The target is an RlpA-like double-psi beta-barrel protein from the fungus Mycena albidolilacea.

Target sequence: MVQTILAASFYDPNGGTGACGSVLQNSDFIVALGEDTWANGAHCGATVPVTYNGHSISVTVADRCPGCNSLHGAHSIDLSRGAISALDSNYENDGIITVQWTLP

The binder is an antibody Fv, starting from: VH: EVQLVESGAEVKKPGSSVKVSCKASGGTFKKYVITWVRQAPGQGLEWVGGFTRIRNTANYAQKFQGRVTITADESTSTAYMELTSLTSEDTAVYYCARFEPHPPDGFDPWGQGTLVTVSS VL: DIQLTQSPSSLSASVGDRVTITCQASQDISTLLNWYQQKPGKAPNLLIYDASTLQTGVPSRFRGSGSGTDFTFTISSLQPEDIATYYCQQLRNIPFTFGQGTRLEIK

Predicted complex (target, then binder):
Amino acid sequence: MVQTILAASFYDPNGGTGACGSVLQNSDFIVALGEDTWANGAHCGATVPVTYNGHSISVTVADRCPGCNSLHGAHSIDLSRGAISALDSNYENDGIITVQWTLP
Amino acid sequence: EVQLVESGAEVKKPGSSVKVSCKASGGTFKKYVITWVRQAPGQGLEWVGGFTRIRNTANYAQKFQGRVTITADESTSTAYMELTSLTSEDTAVYYCARFEPHPPDGFDPWGQGTLVTVSS
Amino acid sequence: DIQLTQSPSSLSASVGDRVTITCQASQDISTLLNWYQQKPGKAPNLLIYDASTLQTGVPSRFRGSGSGTDFTFTISSLQPEDIATYYCQQLRNIPFTFGQGTRLEIK
Repeated sequence: MVQTILAASFYDPNGGTGACGSVLQNSDFIVALGEDTWANGAHCGATVPVTYNGHSISVTVADRCPGCNSLHGAHSIDLSRGAISALDSNYENDGIITVQWTLP
Repeated sequence: EVQLVESGAEVKKPGSSVKVSCKASGGTFKKYVITWVRQAPGQGLEWVGGFTRIRNTANYAQKFQGRVTITADESTSTAYMELTSLTSEDTAVYYCARFEPHPPDGFDPWGQGTLVTVSS
Repeated sequence: DIQLTQSPSSLSASVGDRVTITCQASQDISTLLNWYQQKPGKAPNLLIYDASTLQTGVPSRFRGSGSGTDFTFTISSLQPEDIATYYCQQLRNIPFTFGQGTRLEIK
């Protein structure tokens, strides 16, 4: 498995229904996949490790980020607020971080 | 709610420059892209470019490359679009709009538009 | 650049009519297509994103469908306030191009 170094932004699901069908809360540990990895929801429910500066968490694929790749580059992802705050205590100032993760 | 308020109308001479501002209120300015779209009188919508405050990176439509500079000032929550070497073909209403790459993933909201008139 | 072609460029219809506007992309854009309404002298207003999802507050008479290259926008029962120009827009690749627009008038 090849780890990819890529951009991760964050968002607030705010109790909305994600593209995988579940209701998502800001505190959940979930990831929204960009279009190049979304694969029509084939990865929904998969657990994905994400590493930032030596800190690792596990997130669940639960949503789609249609604009991630065009704005943030290939394989870019969008992490829930809960997830990114666990990786980077300065996430609001950083806004977008460079992470390592394995494609599902 | 996010609101976008643009600077006032401008009348410019050919060969000069214009800088339009777009002040955001509400939401988290760092998270979203302020994008720019223009509309010549009686014509359709044309994407000019956008600035990702998070990455401090601007992207431009090819026809504007080299003449447009899109920037943002985080301390005032204001985005700017500067267009140089103006010709009469640049006469248009210039809109700013918010874009987040996540649903609802359209341009929403829009500023009220800034009319830029280029005449000799 | 991805080109979007709308049909028709203009139309007139009566209140209560079903109105259909199409948008064709020059390459596959998946479902990454939006529809906007623009009334004279106003900024565009997002109606539909991701091909078929209505933006909050948009009346249910508006509907979008399609994927790949062929997309359809429908007003099921035209109302007087629907006089506007309608634009499709793709978000698959920058530049985020728009269709040329469809001007809708009431007979």

The site centres on a loop (Arg64, Cys65, Pro66) running into a helical stretch (Gly67, Cys68, Ser70, Leu71, His72). Nearby are Tyr11 and Asp78 on strands and an acidic loop with Glu35 and Asp36.

H: and L: mark the binder's heavy and light chains, each numbered sequentially, and unprefixed residues are the target's. All structures and binding effects here are predicted from modelled interfaces, not measured. Each variant is built on and compared with the parent, meaning the best design so far. At first that is the starting Fv, which cannot be placed reliably on the target.

H:Ile54→Asp, in CDR-H2, is predicted to make the binder far superior to the parent. The Fv now takes up a credible position, with H:Asp54 against Ile96. That contact hardly explains so large an effect, though a polar side chain may suit this loop better than a greasy one. This variant becomes the parent.

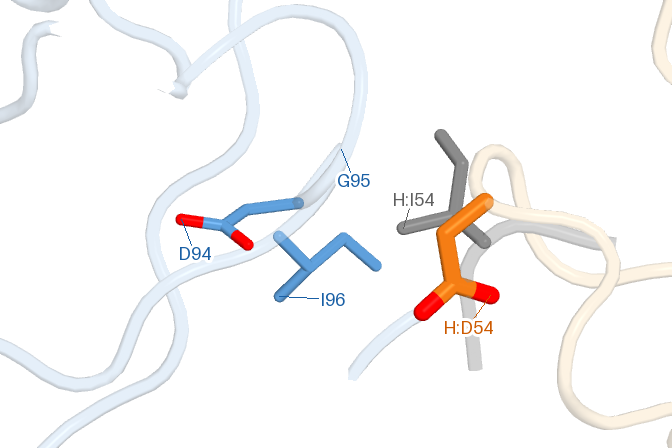
H:Ile54→Asp near Asp94, Gly95 and Ile96, with the old side chain in gray, the new one in orange and target residues in blue. Dashes in these pictures mark polar contacts in a single prediction; the text goes by what most predictions agree on, which may be fewer bonds.

Carrying H:Asp54→Gly + L:Leu32→Trp, the binder is expected to attach much less firmly. In the parent, H:Asp54 meets Ile96, while L:Leu32 in CDR-L1 rests against Glu35 and Pro66. The variant has no dependable binding position. Glycine removes a side chain and tryptophan may crowd the target, but their effects can't be separated.

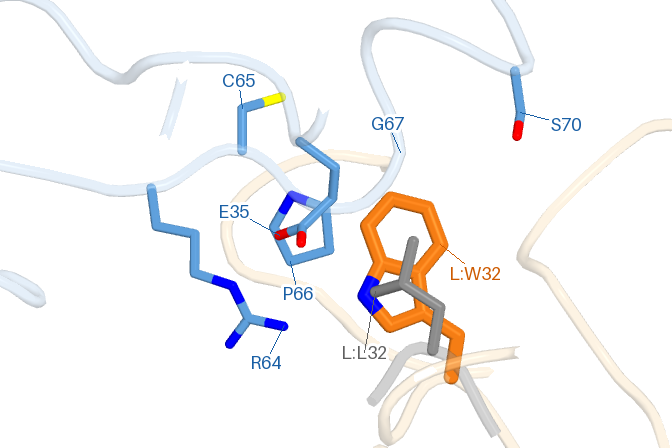
L:Leu32→Trp with Glu35, the Arg64 to Gly67 stretch and Ser70.

H:Pro101→Leu, in CDR-H3, probably leaves the binder holding less tightly in the model. Proline lies against Gly67 and Leu71, and its backbone hydrogen-bonds to that of Gly67. Leucine still touches both and reaches Cys65, but the hydrogen bond goes, as does the contact of H:Val33 with Leu71. The rigid ring likely holds the loop in shape for that backbone pairing.

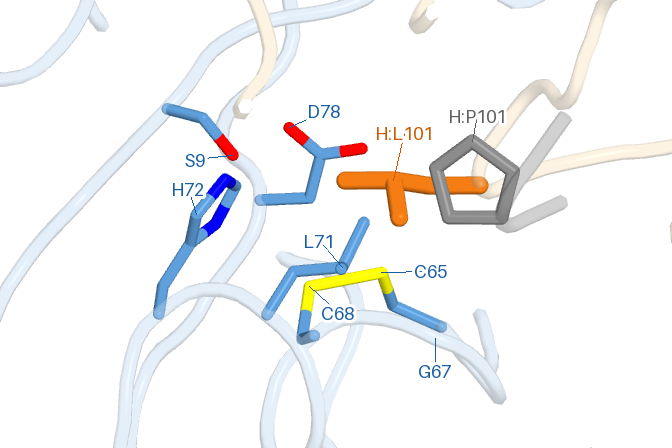
H:Pro101→Leu among Cys65, Gly67, Cys68, Leu71 and His72.

L:Leu32→Gly is a large predicted loss for binding. Glycine gives up the leucine's contacts with Glu35 and Pro66, and nearby L:Ser30 loses its hold on Glu35, hydrogen bond included. The leucine seems both to cover the proline ring and to steady CDR-L1 against the acidic loop.

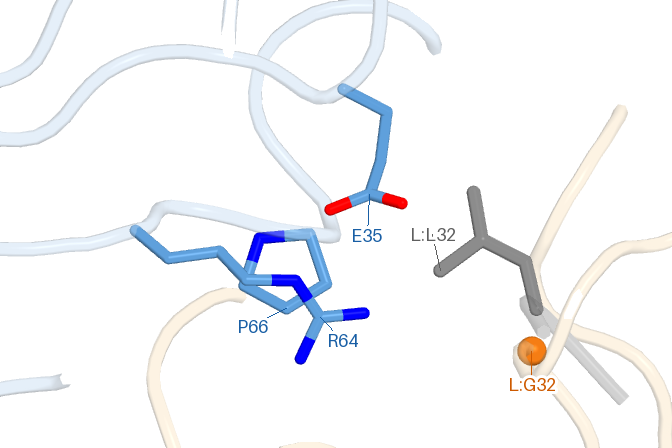
L:Leu32→Gly facing Glu35, Arg64 and Pro66.

As modelled, H:Lys31→Tyr + L:Leu32→Glu makes the binder far inferior to the parent. H:Lys31, in CDR-H1, has a salt bridge to Asp12, although it also sits near the like-charged Arg81. Tyrosine can't keep that bridge, and glutamate would put a negative charge beside Glu35. Either could be why the variant has no trustworthy placement.

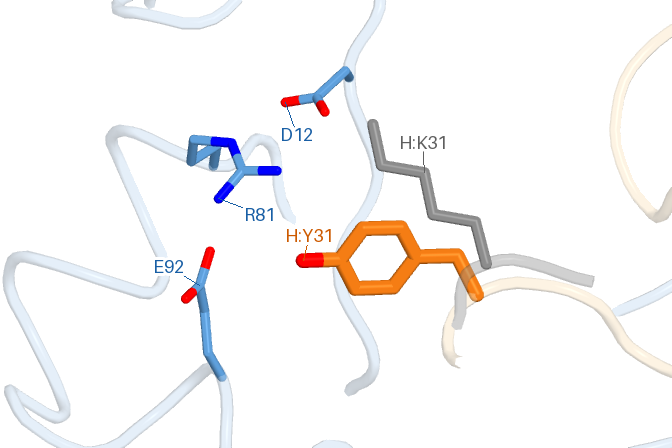
H:Lys31→Tyr near Asp12, Arg81 and Glu92, with the variant laid onto the parent's pose.

With H:Asp54→Leu, the binder is predicted to attach much less firmly. Leucine keeps Ile96 and adds Ala7 and His72, while H:Lys30 gains Asn93 and H:Lys31 gains Phe10. However, H:Arg53 loses its hydrogen bond to the Phe10 backbone, and L:Ser30 and L:Arg92 no longer press against Glu35. Changes that far apart suggest the whole Fv shifts. Like the original isoleucine, a hydrophobic residue does poorly here.

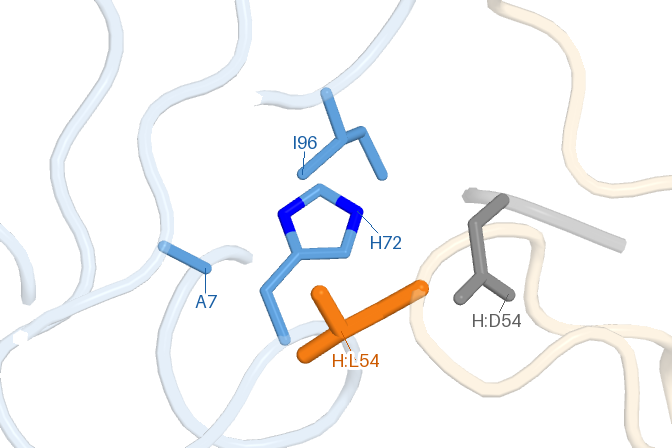
H:Asp54→Leu with Ala7, His72 and Ile96, with the parent laid onto the new pose.

L:Arg92→Pro, in CDR-L3, is expected to leave the binder holding much less tightly. Arginine lies along Glu35, whereas proline only grazes Ser70. The L:Ser30 hydrogen bond to Glu35 and the H:Arg53 bond to Phe10 both disappear, and new contacts from H:Lys31 to Phe10 and L:Ile94 to Ser70 don't compensate. A long, positive side chain plausibly suits the acidic loop, and proline may also distort CDR-L3.

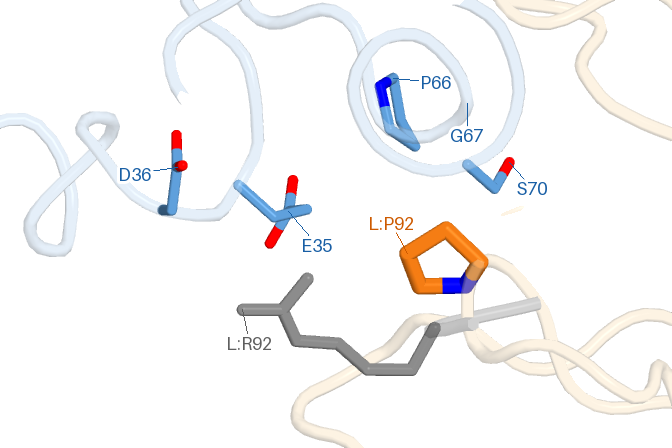
L:Arg92→Pro with Glu35, Asp36, Pro66, Gly67 and Ser70.

L:Ile94→Phe is a computed loss for binding. Isoleucine only skims Ser70, while the ring makes fuller contact, and H:Lys31 picks up Phe10. But L:Ser30 and L:Arg92 stop leaning on Glu35, so the extra bulk may be levering the light chain away from a more useful contact.

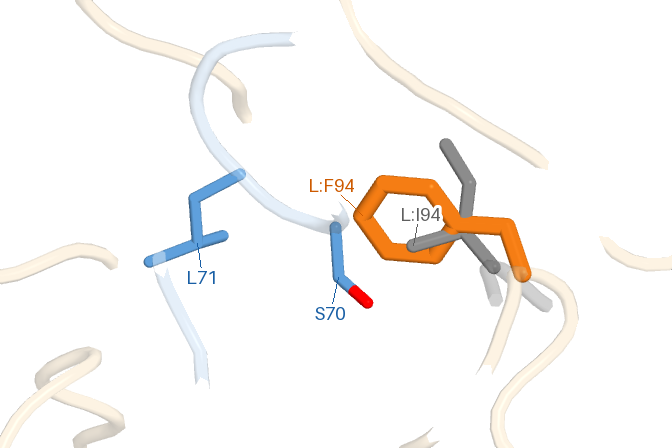
L:Ile94→Phe beside Ser70 and Leu71.

H:Asp105→Phe, in CDR-H3, should make the binder superior to the parent, going by the prediction. Aspartate touches Pro66, and phenylalanine covers both Pro66 and Gly67. A proline ring next to a glycine offers a fairly flat, uncharged surface, which likely suits an aromatic ring better than a carboxylate. This variant is the new parent.

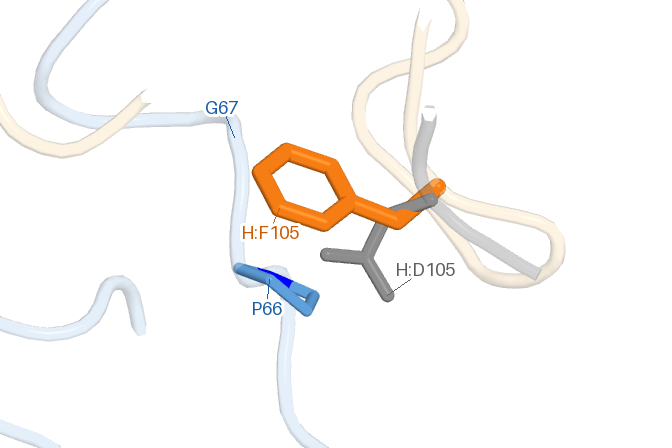
H:Asp105→Phe against Pro66 and Gly67.

Carrying H:Val33→Ile + L:Ile94→Tyr, the modelled binder attaches less firmly. H:Ile33 touches Leu71 just as valine does, and the tyrosine settles against Ser70. H:Arg53 gains a hydrogen bond to Ser9 and a salt bridge to Asp78, yet L:Arg92 loses Glu35. That echoes the phenylalanine at L:94, though the H:33 swap may contribute too.

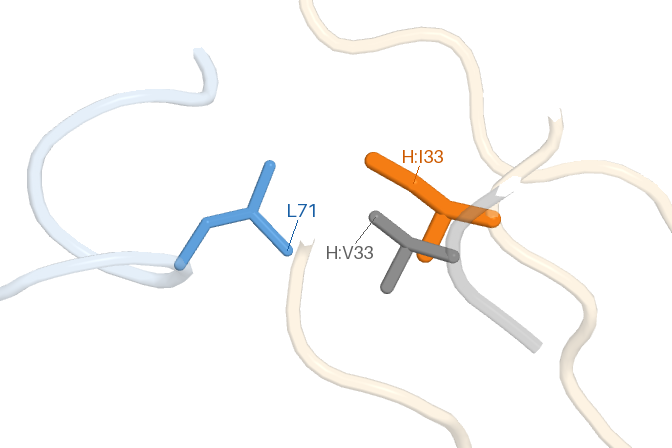
H:Val33→Ile next to Leu71.

H:Lys30→Gly + L:Arg92→Thr is predicted to leave the binder holding less tightly. Glycine drops the lysine's hydrogen bond to Asn93. Threonine gives up the arginine's contact with Glu35 and merely brushes Ser70, and L:Ser30 lets go of Glu35 as well. The light-chain changes resemble those with proline at L:92, but either swap could carry the cost.

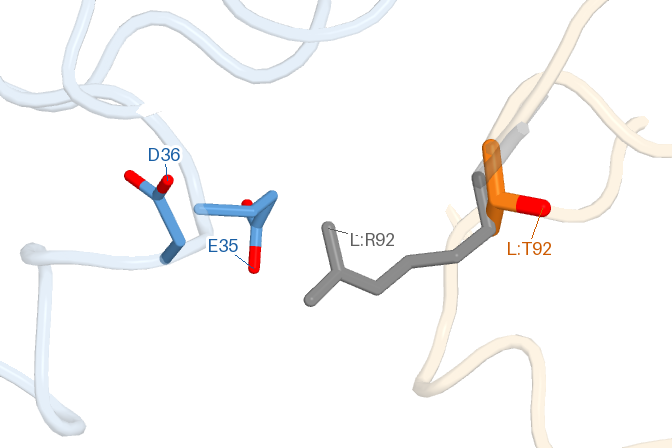
L:Arg92→Thr near Glu35 and Asp36.

L:Leu91→Val, in CDR-L3, comes out as a predicted loss for binding. Leucine hydrogen-bonds to Ser70 through its backbone, while valine hardly reaches that residue. The heavy chain suffers too: H:Val33 loses Leu71, H:Arg53 loses His72, and H:His102 no longer rests on Asp78. Perhaps the shorter, beta-branched side chain changes how the loops support each other.

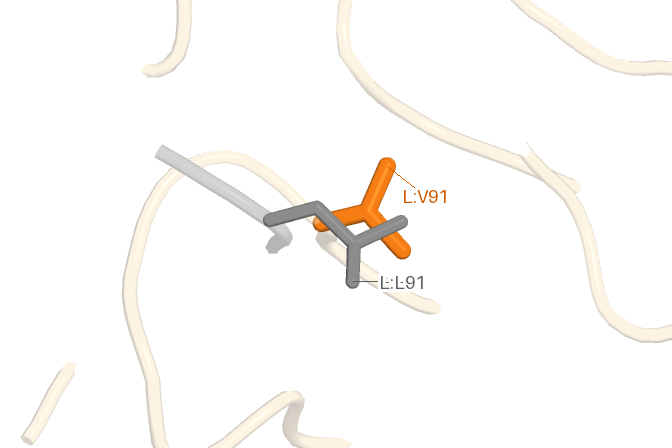
L:Leu91→Val, with no target residue close enough to be drawn.

L:Asp50→Phe + L:Arg92→Lys makes the binder far inferior to the parent in the prediction, and no reliable complex emerges. L:Asp50, in CDR-L2, has a salt bridge with Arg64 that phenylalanine cannot form. Lysine keeps the positive charge facing Glu35 but has less reach than arginine. The bridge is the more obvious suspect, although neither swap is tested alone.

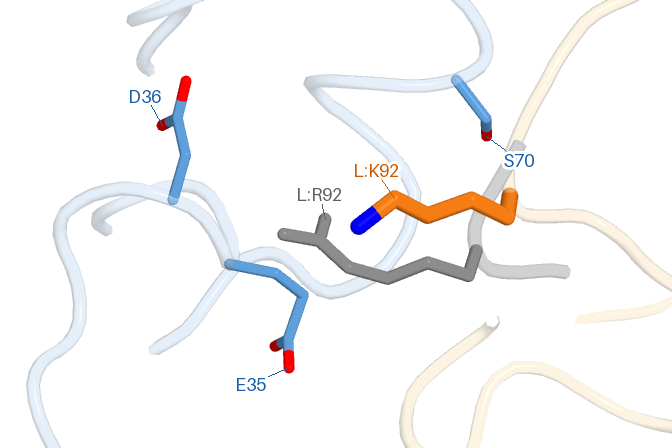
L:Arg92→Lys with Glu35, Asp36 and Ser70.

With L:Leu91→Tyr, the binder is expected to attach much less firmly. Tyrosine keeps the backbone bond to Ser70 and adds Pro66 and Gly67, while H:Pro101 gains Cys65 and Cys68. However, H:Pro101 loses its backbone bond to Gly67, and H:Arg53 comes off His72 and Ile96. The ring may intrude where CDR-H3 sits. With valine also falling short, leucine appears to have the size and shape that fit.

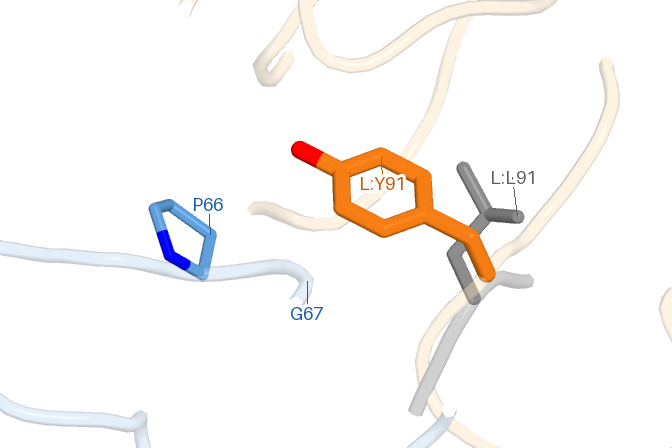
L:Leu91→Tyr against Pro66 and Gly67.

H:Asn56→Gly + H:Phe99→Leu is predicted to leave the binder holding more tightly. Neither residue at H:56 in CDR-H2 makes a lasting target contact, and H:Leu99 in CDR-H3 meets Leu71 as the phenylalanine does. Elsewhere, H:Pro101 gains Cys65, L:Phe96 reaches Leu71 and L:Arg92 forms a salt bridge with Asp36. In exchange, H:Lys30 loses Asn93, H:Val33 loses Leu71 and H:Arg53 loses Ile96. A smaller side chain may let Leu71 nestle between the chains, or glycine may relax CDR-H2, so the credit stays with the pair. Both swaps are kept.

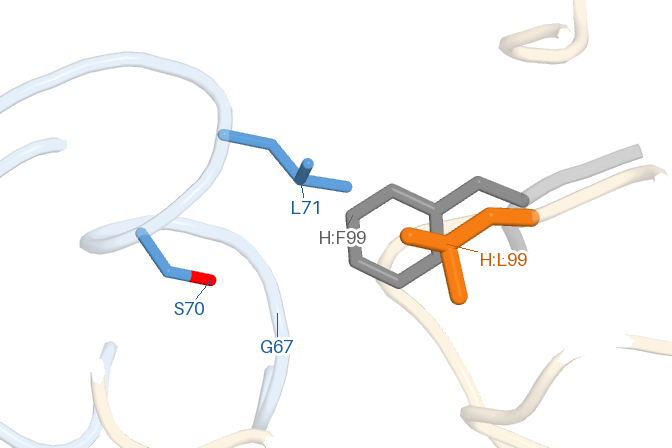
H:Phe99→Leu with Gly67, Ser70 and Leu71.

The best design overall is therefore H:Ile54→Asp + H:Asn56→Gly + H:Phe99→Leu + H:Asp105→Phe, with the light chain unchanged. It is predicted to bind far better than the starting Fv, and its interface is modelled with confidence.

Final sequence: VH: EVQLVESGAEVKKPGSSVKVSCKASGGTFKKYVITWVRQAPGQGLEWVGGFTRDRGTANYAQKFQGRVTITADESTSTAYMELTSLTSEDTAVYYCARLEPHPPFGFDPWGQGTLVTVSS VL: DIQLTQSPSSLSASVGDRVTITCQASQDISTLLNWYQQKPGKAPNLLIYDASTLQTGVPSRFRGSGSGTDFTFTISSLQPEDIATYYCQQLRNIPFTFGQGTRLEIK

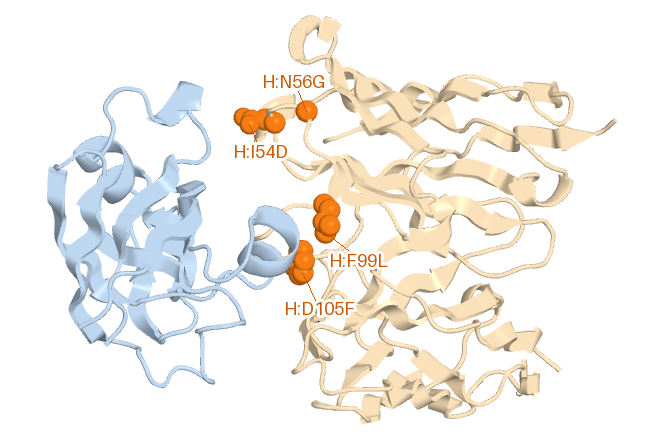
The whole final complex, with the target in pale blue, the binder in pale orange and the side chains that differ from the start as orange spheres.

For this target, the predictions favor a snug, mostly nonpolar cover over the stretch from Cys65 to Leu71. That means a proline at H:101 for the backbone bond to Gly67, an aromatic ring at H:105 over Pro66 and Gly67, and H:Pro103 and L:Leu32 against Pro66. H:Leu99 and L:Phe96 meet Leu71, while H:His102 lies against Tyr11 and hydrogen-bonds to Asp78.

Around that core, they favor matched polar partners: L:Asp50 and L:Thr31 for Arg64, and L:Ser30 and L:Arg92 for Glu35, with the arginine also pairing with Asp36. Aspartate at H:54 and leucine at L:91 are preferred as well, though direct contacts only partly explain why.

The changes to avoid are an aliphatic side chain at H:54, aromatic bulk at L:91 or L:94, and trimming L:Leu32, L:Leu91 or L:Arg92. Extra contact at the swapped position tends not to pay in these models when it costs the Gly67 backbone bond or the light chain's hold on Glu35.